Designing a minibinder against a loop-rich enzyme surface

A surface made mostly of loops and rich in charged side chains poses a hard chemical problem: water already satisfies its polar groups, and a binder must repay the cost of displacing that water. Our target, 2-C-methyl-D-erythritol 2,4-cyclodiphosphate synthase from Thermotoga maritima, presents such a site. All structures and outcomes here come from computation, and none from measurement.

The target sequence is: MESDPMFIGFGYDRHPLVEGRRLVLAGVEIDAPLGSLGHSDGDVLSHAIIDALLGAGCLGDIGTWFPETKEYKDANSLDLLKETVKILEERGFSVVNVDATVVASIVKLSPYREKIVENLKSALETSRVNVKFKSGNTLGFEGEERGISAYAVCLVEEKGCTKST

The starting design, a helical minibinder of 68 residues, is: MTPAERLVAELQREAAAVDALASPDDPLRQEINSTVRLAQWDLEDGDDEQVVIYGKYILRLVERVRRR

Backbone model:
């Protein structure tokens, strides 16, 4: 009768925008005049979701699992997201849903939504994925095109964990 | 020295100067030092274009520290 326990997680990330870097969101390269500067590929959306998932599992944060070492320099963040899902699955969790928001003024992101969501559904192994795009409304670093940010909320479920043996 | 090698040497000197001006907990000091490491790794890998990209960013952060 009792449902499997569920847990929420929240994640947040931001990166400076600079000339000469690519702008990547959930593995999708965005045609833009600036891109994300950072240790990885600067994929703030994948990073925010990673942090949300790790939070839901009480497993720390992205920096704990994927430290800023040469091994992870320019890492493909969508692959790190897939690895994070595997970590949760090994501990008996599955992703129920993810809702995310990207705040950016540098370019219109809505044309990329379908591919972004498709990549995330595949990586998260759920069809319940939503991504929202907001401008910075001329305010702050997002509105002034100095950076890009992402926020993510997730729900995970601790599935039929067998405690035999 | 190549131009990228000279730039990284300059960035290392600027980071050291910032370390003398700002506490270890200062977010600008931390960001400068972490980004210098990225520039160093790009120099080792021969990616001079990325060294220049990181260098411009670092120098803007150093200027922010000096303006305080």
């Amino acid at each position: 009768m009792e449902s499997d326990p569920m847990f929420i997680g929240f994640g947040y990330d931001r990166h400076p925008l600079v000339e000469g870097r690519r702008l990547v969101l959930a593995g999708v390269e965005i045609d833009a005049p600036l891109g994300s500067l950072g240790h990885s590929d600067g994929d703030v959306l994948s990073h925010a979701i990673i942090d949300a998932l790790l939070g839901a599992g009480c497993l720390g944060d992205i920096g704990t699992w994927f430290p800023e070492t040469k091994e992870y320099k320019d890492a493909n963040s969508l692959d790190l997201l897939k690895e994070t899902v595997k970590i949760l699955e090994e501990r008996g969790f599955s992703v129920v849903n993810v809702d995310a928001t990207v705040v950016a003024s540098i370019v219109k992101l809505s044309p990329y939504r379908e591919k972004i969501v498709e990549n995330l559904k595949s990586a998260l192994e759920t069809s319940r994925v939503n991504v929202k795009f907001k401008s910075g409304n001329t305010l702050g670093f997002e509105g002034e095109e100095r950076g890009i940010s992402a926020y993510a909320v997730c729900l995970v479920e601790e599935k039929g964990c067998t405690k035999s043996t | 020295m190549t131009p990228a090698e000279r730039l990284v040497a300059e960035l290392q000197r600027e980071a050291a100067a910032v370390d003398a001006l700002a506490s270890p907990d200062d977010p600008l000091r931390q960001e400068i030092n972490s980004t210098v490491r990225l520039a160093q790794w790009d120099l080792e890998d021969g990616d001079d274009e990325q060294v220049v990209i990181y260098g411009k960013y670092i120098l803007r952060l150093v200027e922010r520290v000096r303006r305080r």

Each variant is made from, and compared with, the best design so far, called the incumbent. The first incumbent has no reliably predicted position on the target.

With L38E+Q50Y in place, the binder is predicted to underperform the incumbent. Helix 2 trades a hydrophobic side chain for an acid, and helix 3 an amide for a ring. Neither design docks convincingly, so contacts cannot explain the result.

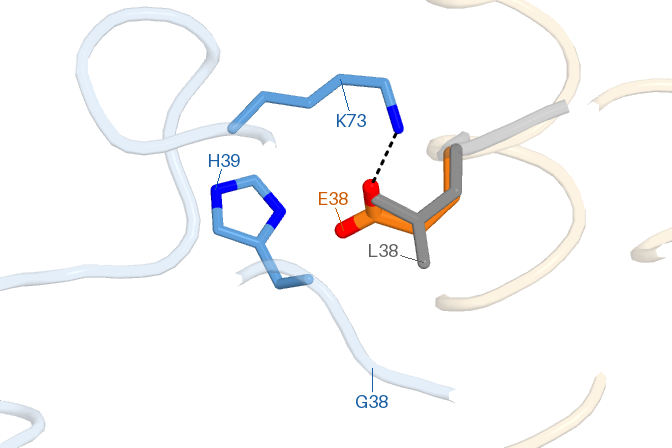
L38E is shown with target Gly38, His39 and Lys73, with the old side chain gray, the new one orange and target residues blue. These views use one predicted model apiece and draw its polar contacts as dashes; the text counts only contacts that most of the models share.

Following I53T+Y57L, the modeled complex shows impaired binding. Both helix 3 side chains shrink, which may remove useful nonpolar surface, although the binder's placement remains uncertain.

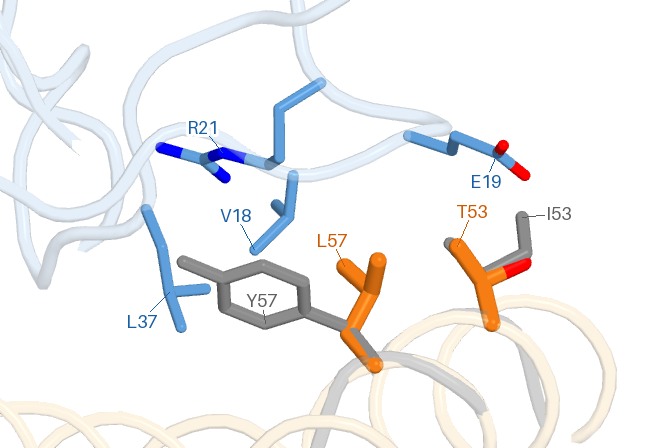
I53T+Y57L is shown with target Val18, Glu19, Arg21 and Leu37, the old binder laid onto the new pose.

Here W41Y+R68Q is examined. Predicted binding is diminished by it. A helix 2 ring becomes smaller and the binder's last residue loses its side-chain charge, but there is no dependable interface to interpret.

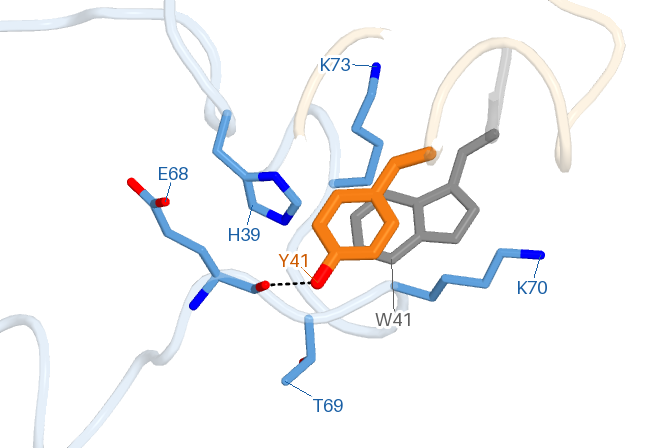
W41Y is shown with target His39, Thr69 and Lys73.

The modeled complex suggests that W41N+Y54E loosens binding. Polar groups replace aromatic rings on helices 2 and 3. Lost packing is a possible cause, though again no trustworthy arrangement emerges.

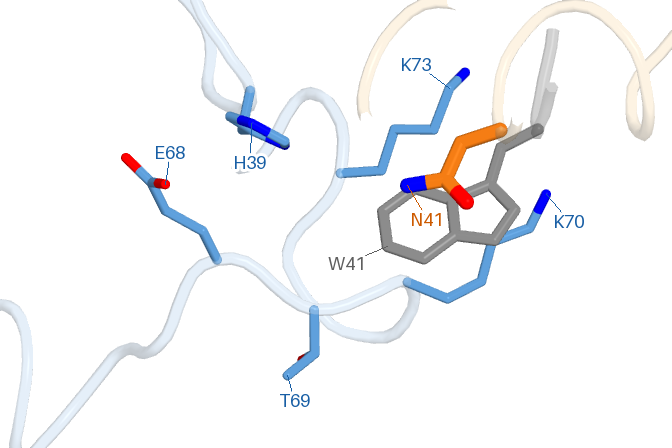
W41N is shown with target His39, Thr69 and Lys73.

The W41Y+D42N variant is set against the incumbent, and its predicted binding is superior. Helix 2 now has a defined position, with Tyr41 against target His39 and Thr69, and Asn42 against target Lys73. W41Y also appeared in a losing pair, which hints that Asn42 matters, but neither mutation is isolated. Both are carried forward.

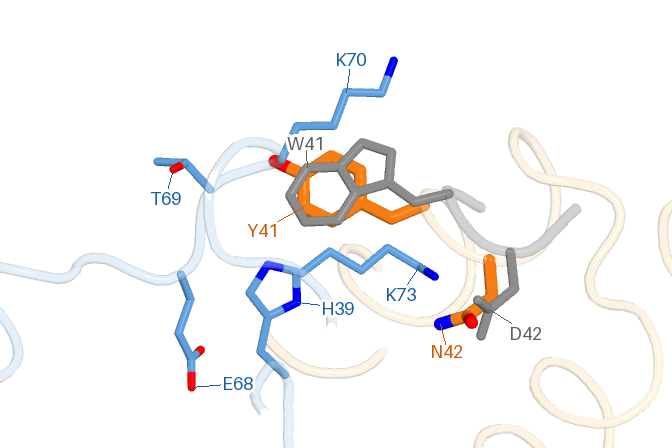
W41Y+D42N is shown with target His39, Thr69 and Lys73.

With Q40A in place, the binder is predicted to roughly match the incumbent. Neither side chain at this helix 2 position touches the target consistently. Binder Tyr41 picks up a contact with target Lys73 without evident benefit, and Gln40 stays.

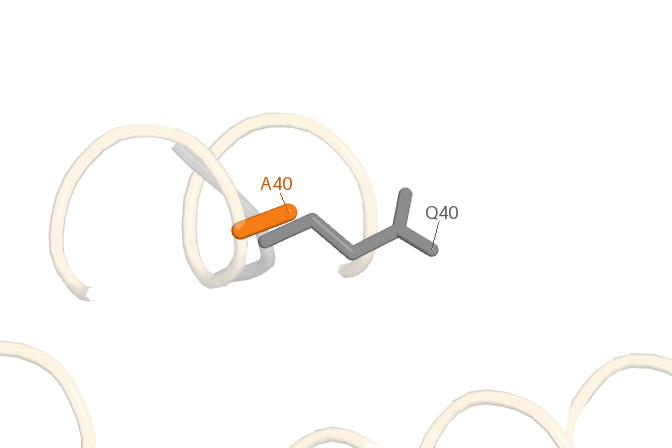
Q40A is shown, with no target residue near enough to draw.

Following N42Y, the modeled complex probably binds less well. Binder Asn42 rested against target Lys73, and with tyrosine there the binder can no longer be placed reliably. The ring may be an awkward substitute for a compact amide.

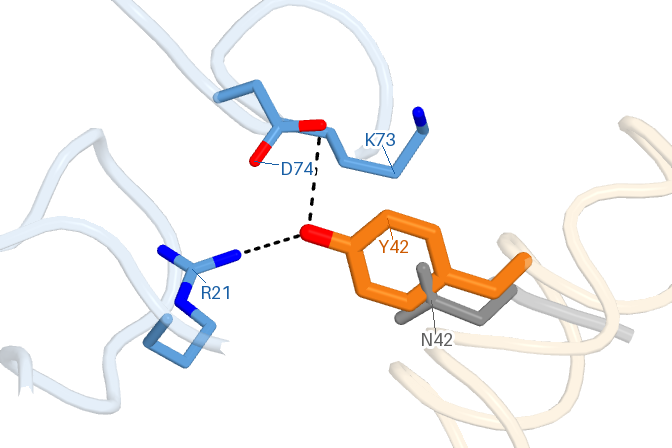
N42Y is shown with target Arg21, Lys73 and Asp74.

Here L38F+Y54F is examined. Predicted binding is enhanced by it. On helix 2, Leu38 touched only target His39, whereas Phe38 also reaches target Glu68. On helix 3, Tyr54 touched target Leu37 and hydrogen-bonded to the backbone of target Gly38; Phe54 gives up that bond and lies against both residues. Binder Tyr41 also gains target Lys73. Flat nonpolar rings seem to suit these loops. The credit belongs to the pair, which enters the incumbent.

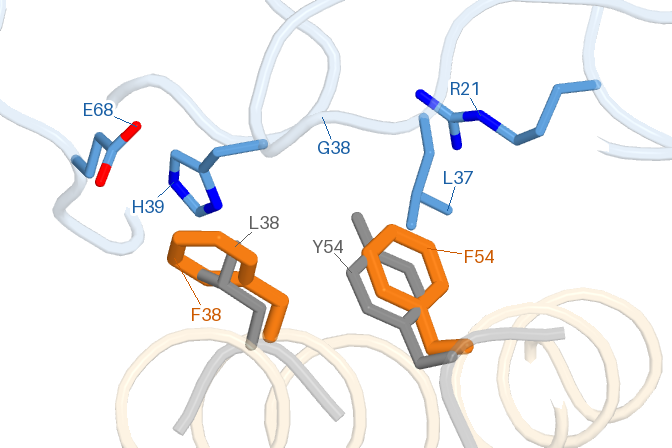
L38F+Y54F is shown with target Leu37, Gly38, His39 and Glu68.

The modeled complex suggests that N42Y+E44Y loosens binding. Binder Tyr42 exchanges the asparagine's hydrogen bond to target Lys73 for bonds to target Arg21 and Asp74. Further along helix 2, Glu44 formed a salt bridge with target Lys70, which Tyr44 only grazes.

Elsewhere, binder Ser34 and Thr35 gain hydrogen bonds, but binder Glu31 approaches the like-charged target Glu68. Binder Tyr41 leaves target His39 and Thr69, and binder Asp45 loses its packing against target Lys73. The new bonds apparently fail to repay these costs.

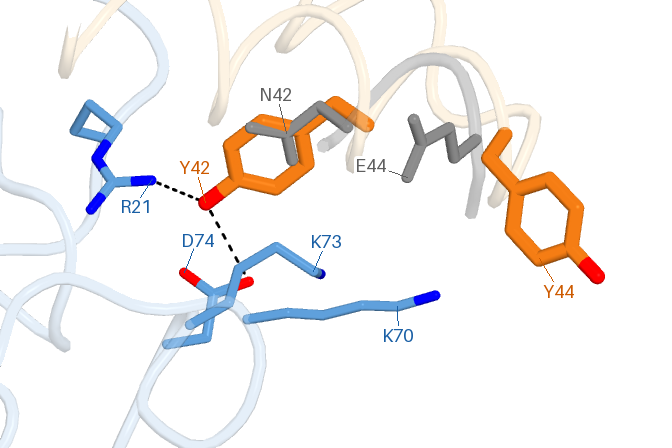
N42Y+E44Y is shown with target Arg21, Lys70, Lys73 and Asp74.

The R37H+F38Y variant is set against the incumbent, and its computed binding is inferior. On helix 2, Arg37 brushed target Glu68, while His37 makes no lasting contact. Binder Tyr38 keeps the phenylalanine's partners, adds target Lys73, and hydrogen-bonds to the backbone of target Glu68 and Thr69. However, binder Tyr41 loses target His39 and Thr69, and binder Asn42 stops packing against target Lys73. A local gain may thus come at the neighbors' expense.

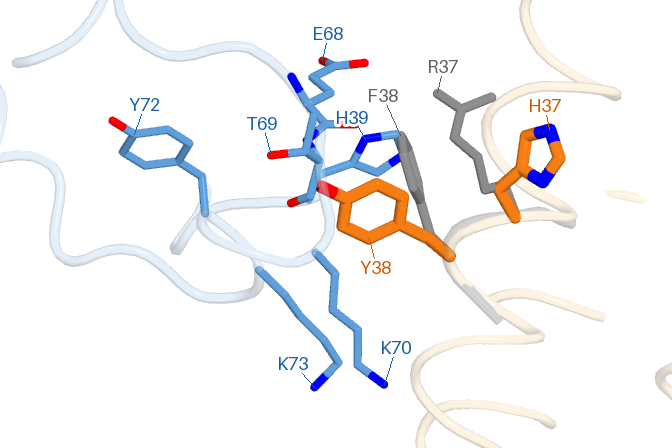
R37H+F38Y is shown with target His39, Glu68, Thr69 and Lys73.

With S23A+F54Y in place, the binder is expected to underperform the incumbent. Binder position 23 lies in a loop and has no persistent target contact either way. Binder Tyr54 regains its backbone bond to target Gly38 and adds one to target Arg21, but no longer packs against that glycine. On helix 2, Ser34 and Phe38 gain contacts while Tyr41 and Asp45 lose packing. Satisfying the hydroxyl may shift the binder unfavorably.

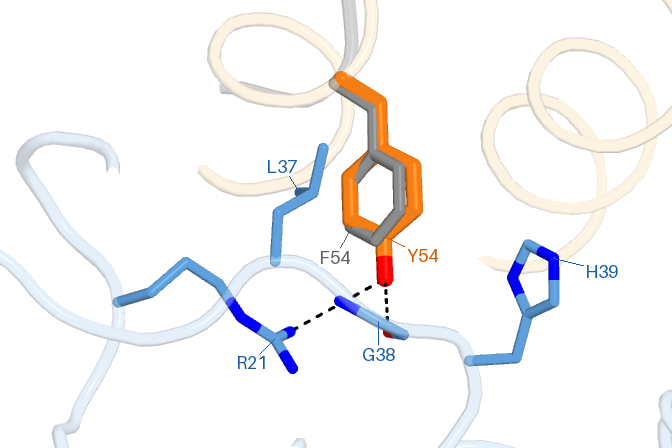
F54Y is shown with target Arg21, Leu37, Gly38 and His39.

Following Q50L+F54Y, the modeled complex shows severely impaired binding, with no dependable docking. Binder Gln50 hydrogen-bonded to target Arg21, which a leucine side chain cannot do. That loss plausibly compounds any cost of the hydroxyl at binder position 54.

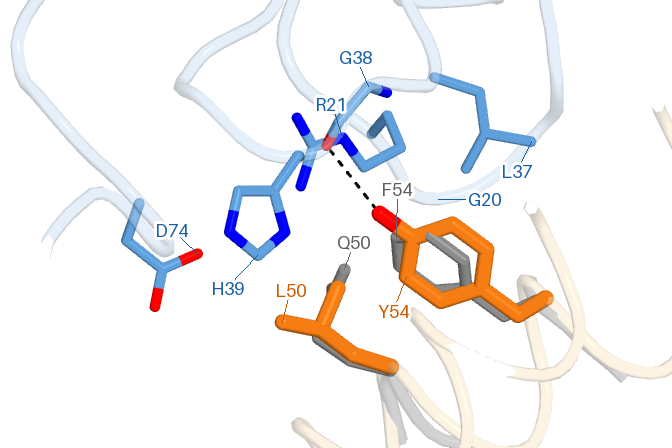
Q50L+F54Y is shown with target Arg21, Leu37 and Gly38.

Here N42D+F54T is examined. Predicted binding is greatly diminished by it, and the binder's placement becomes uncertain. Threonine is probably too small to cover target Leu37 and Gly38 as the ring did, and aspartate removes the neutral amide that met target Lys73. Their shares of the damage cannot be separated.

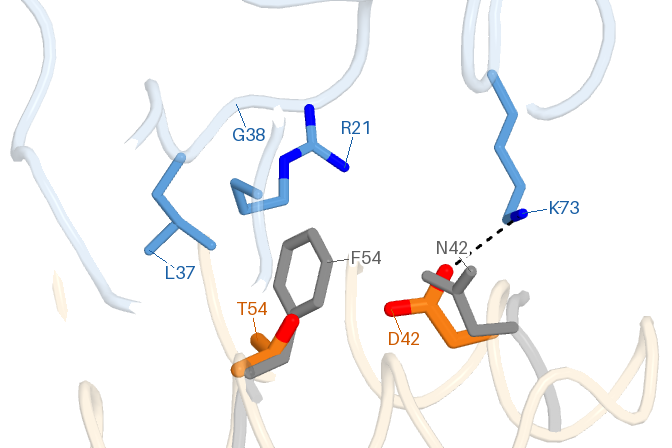
N42D+F54T is shown with target Leu37, Gly38 and Lys73.

The modeled complex suggests that S23D leaves binding essentially unchanged. This binder loop position engages the target neither as serine nor as aspartate. Binder Tyr41 loses target Thr69 at no apparent cost, and the incumbent stands.

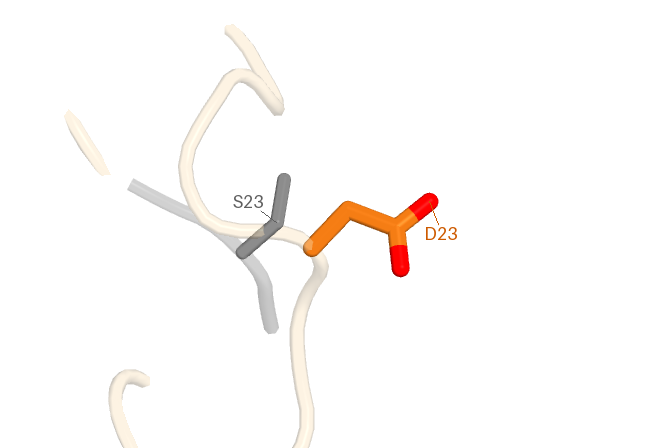
S23D is shown, with no target residue near enough to draw.

The S34R variant is set against the incumbent, and its predicted binding is superior. Ser34, on helix 2, had no stable partner on the target. The long, positive arginine reaches target Glu68 and forms a salt bridge, and no existing contact is lost. Because the mutation comes alone, it earns the credit, and it joins the incumbent.

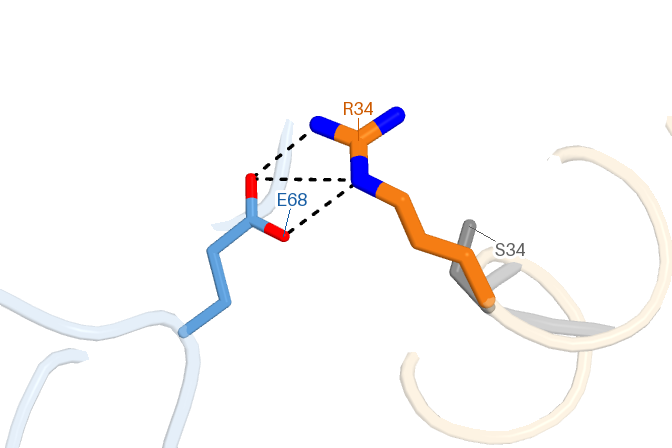
S34R is shown with target Glu68.

With F38T+I53R in place, the binder is predicted to fall far below the incumbent. Binder Phe38 covered target His39 and Glu68, and binder Ile53 lay against target Gly20 and Arg21. The variant has no reliable placement. Removing a ring and bringing a positive charge toward the target's arginine could both contribute.

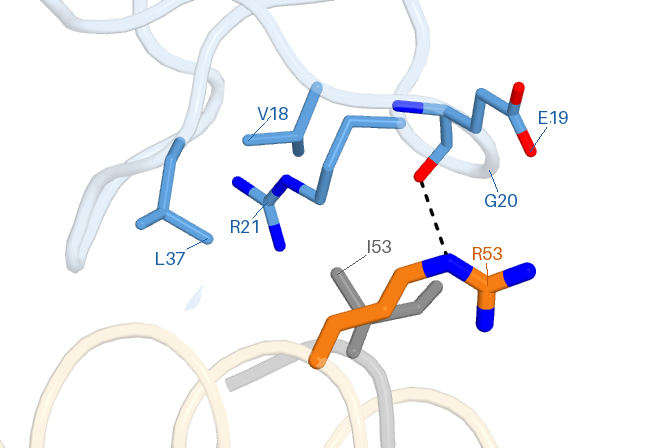
I53R is shown with target Glu19, Gly20 and Arg21.

Following N42D+Q50E, the modeled complex shows impaired binding. Two hydrogen bonds become salt bridges, binder Asp42 with target Lys73 and binder Glu50 with target Arg21, while binder Asp45 loses its packing against that lysine. Carboxylates cost more to strip of water than amides, and these join a binder face already carrying Glu44, Asp45 and Asp47. Either penalty might outweigh the new attraction.

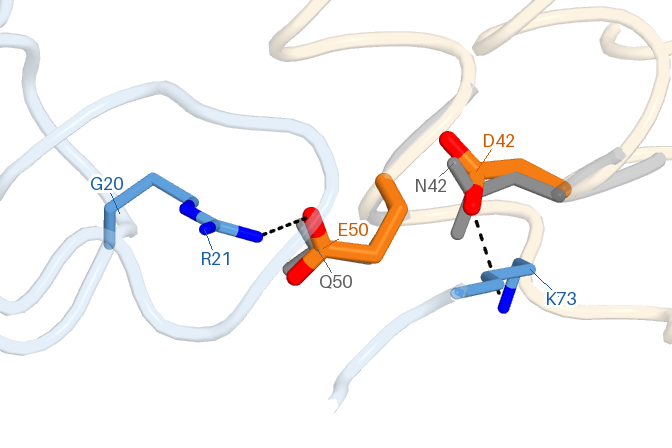
N42D+Q50E is shown with target Gly20, Arg21 and Lys73.

The best design overall carries S34R+L38F+W41Y+D42N+Y54F. It is predicted to bind far better than the start, with moderate confidence in the modeled interface.

Its sequence is: MTPAERLVAELQREAAAVDALASPDDPLRQEINRTVRFAQYNLEDGDDEQVVIFGKYILRLVERVRRR

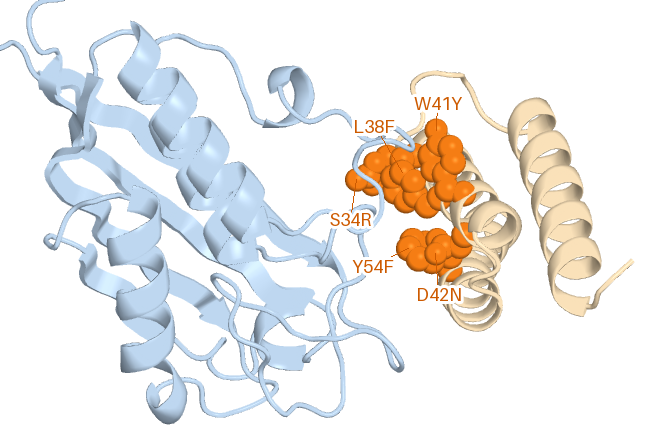
The final complex has the target in pale blue and the binder in pale orange, with side chains that differ from the start as orange spheres.

For this target, the predictions favor aromatic and nonpolar packing from two binder helices. On helix 2, Phe38 covers target His39 and Glu68, and Tyr41 meets target His39, Thr69, Lys70 and Lys73. On helix 3, Ile53 rests on target Gly20 and Arg21, Phe54 on target Leu37 and Gly38, and Tyr57 on target Pro16 and Leu37.

Around this packing, they favor selected charges and neutral amides. Binder Arg34 pairs with target Glu68, binder Glu44 with target Lys70, and binder Asp45 and Asp47 with target Lys73, although Asp47 also sits near the like-charged target Asp74. Binder Asn42 and Gln50 hydrogen-bond to target Lys73 and Arg21, respectively.

Mostly on the evidence of paired mutations, the predictions disfavor small polar residues, acids or tyrosine at binder positions 38 and 54, acids or bulky replacements at 42 and 50, and a positive charge at 53. They favor a new polar contact when it leaves the existing packing intact.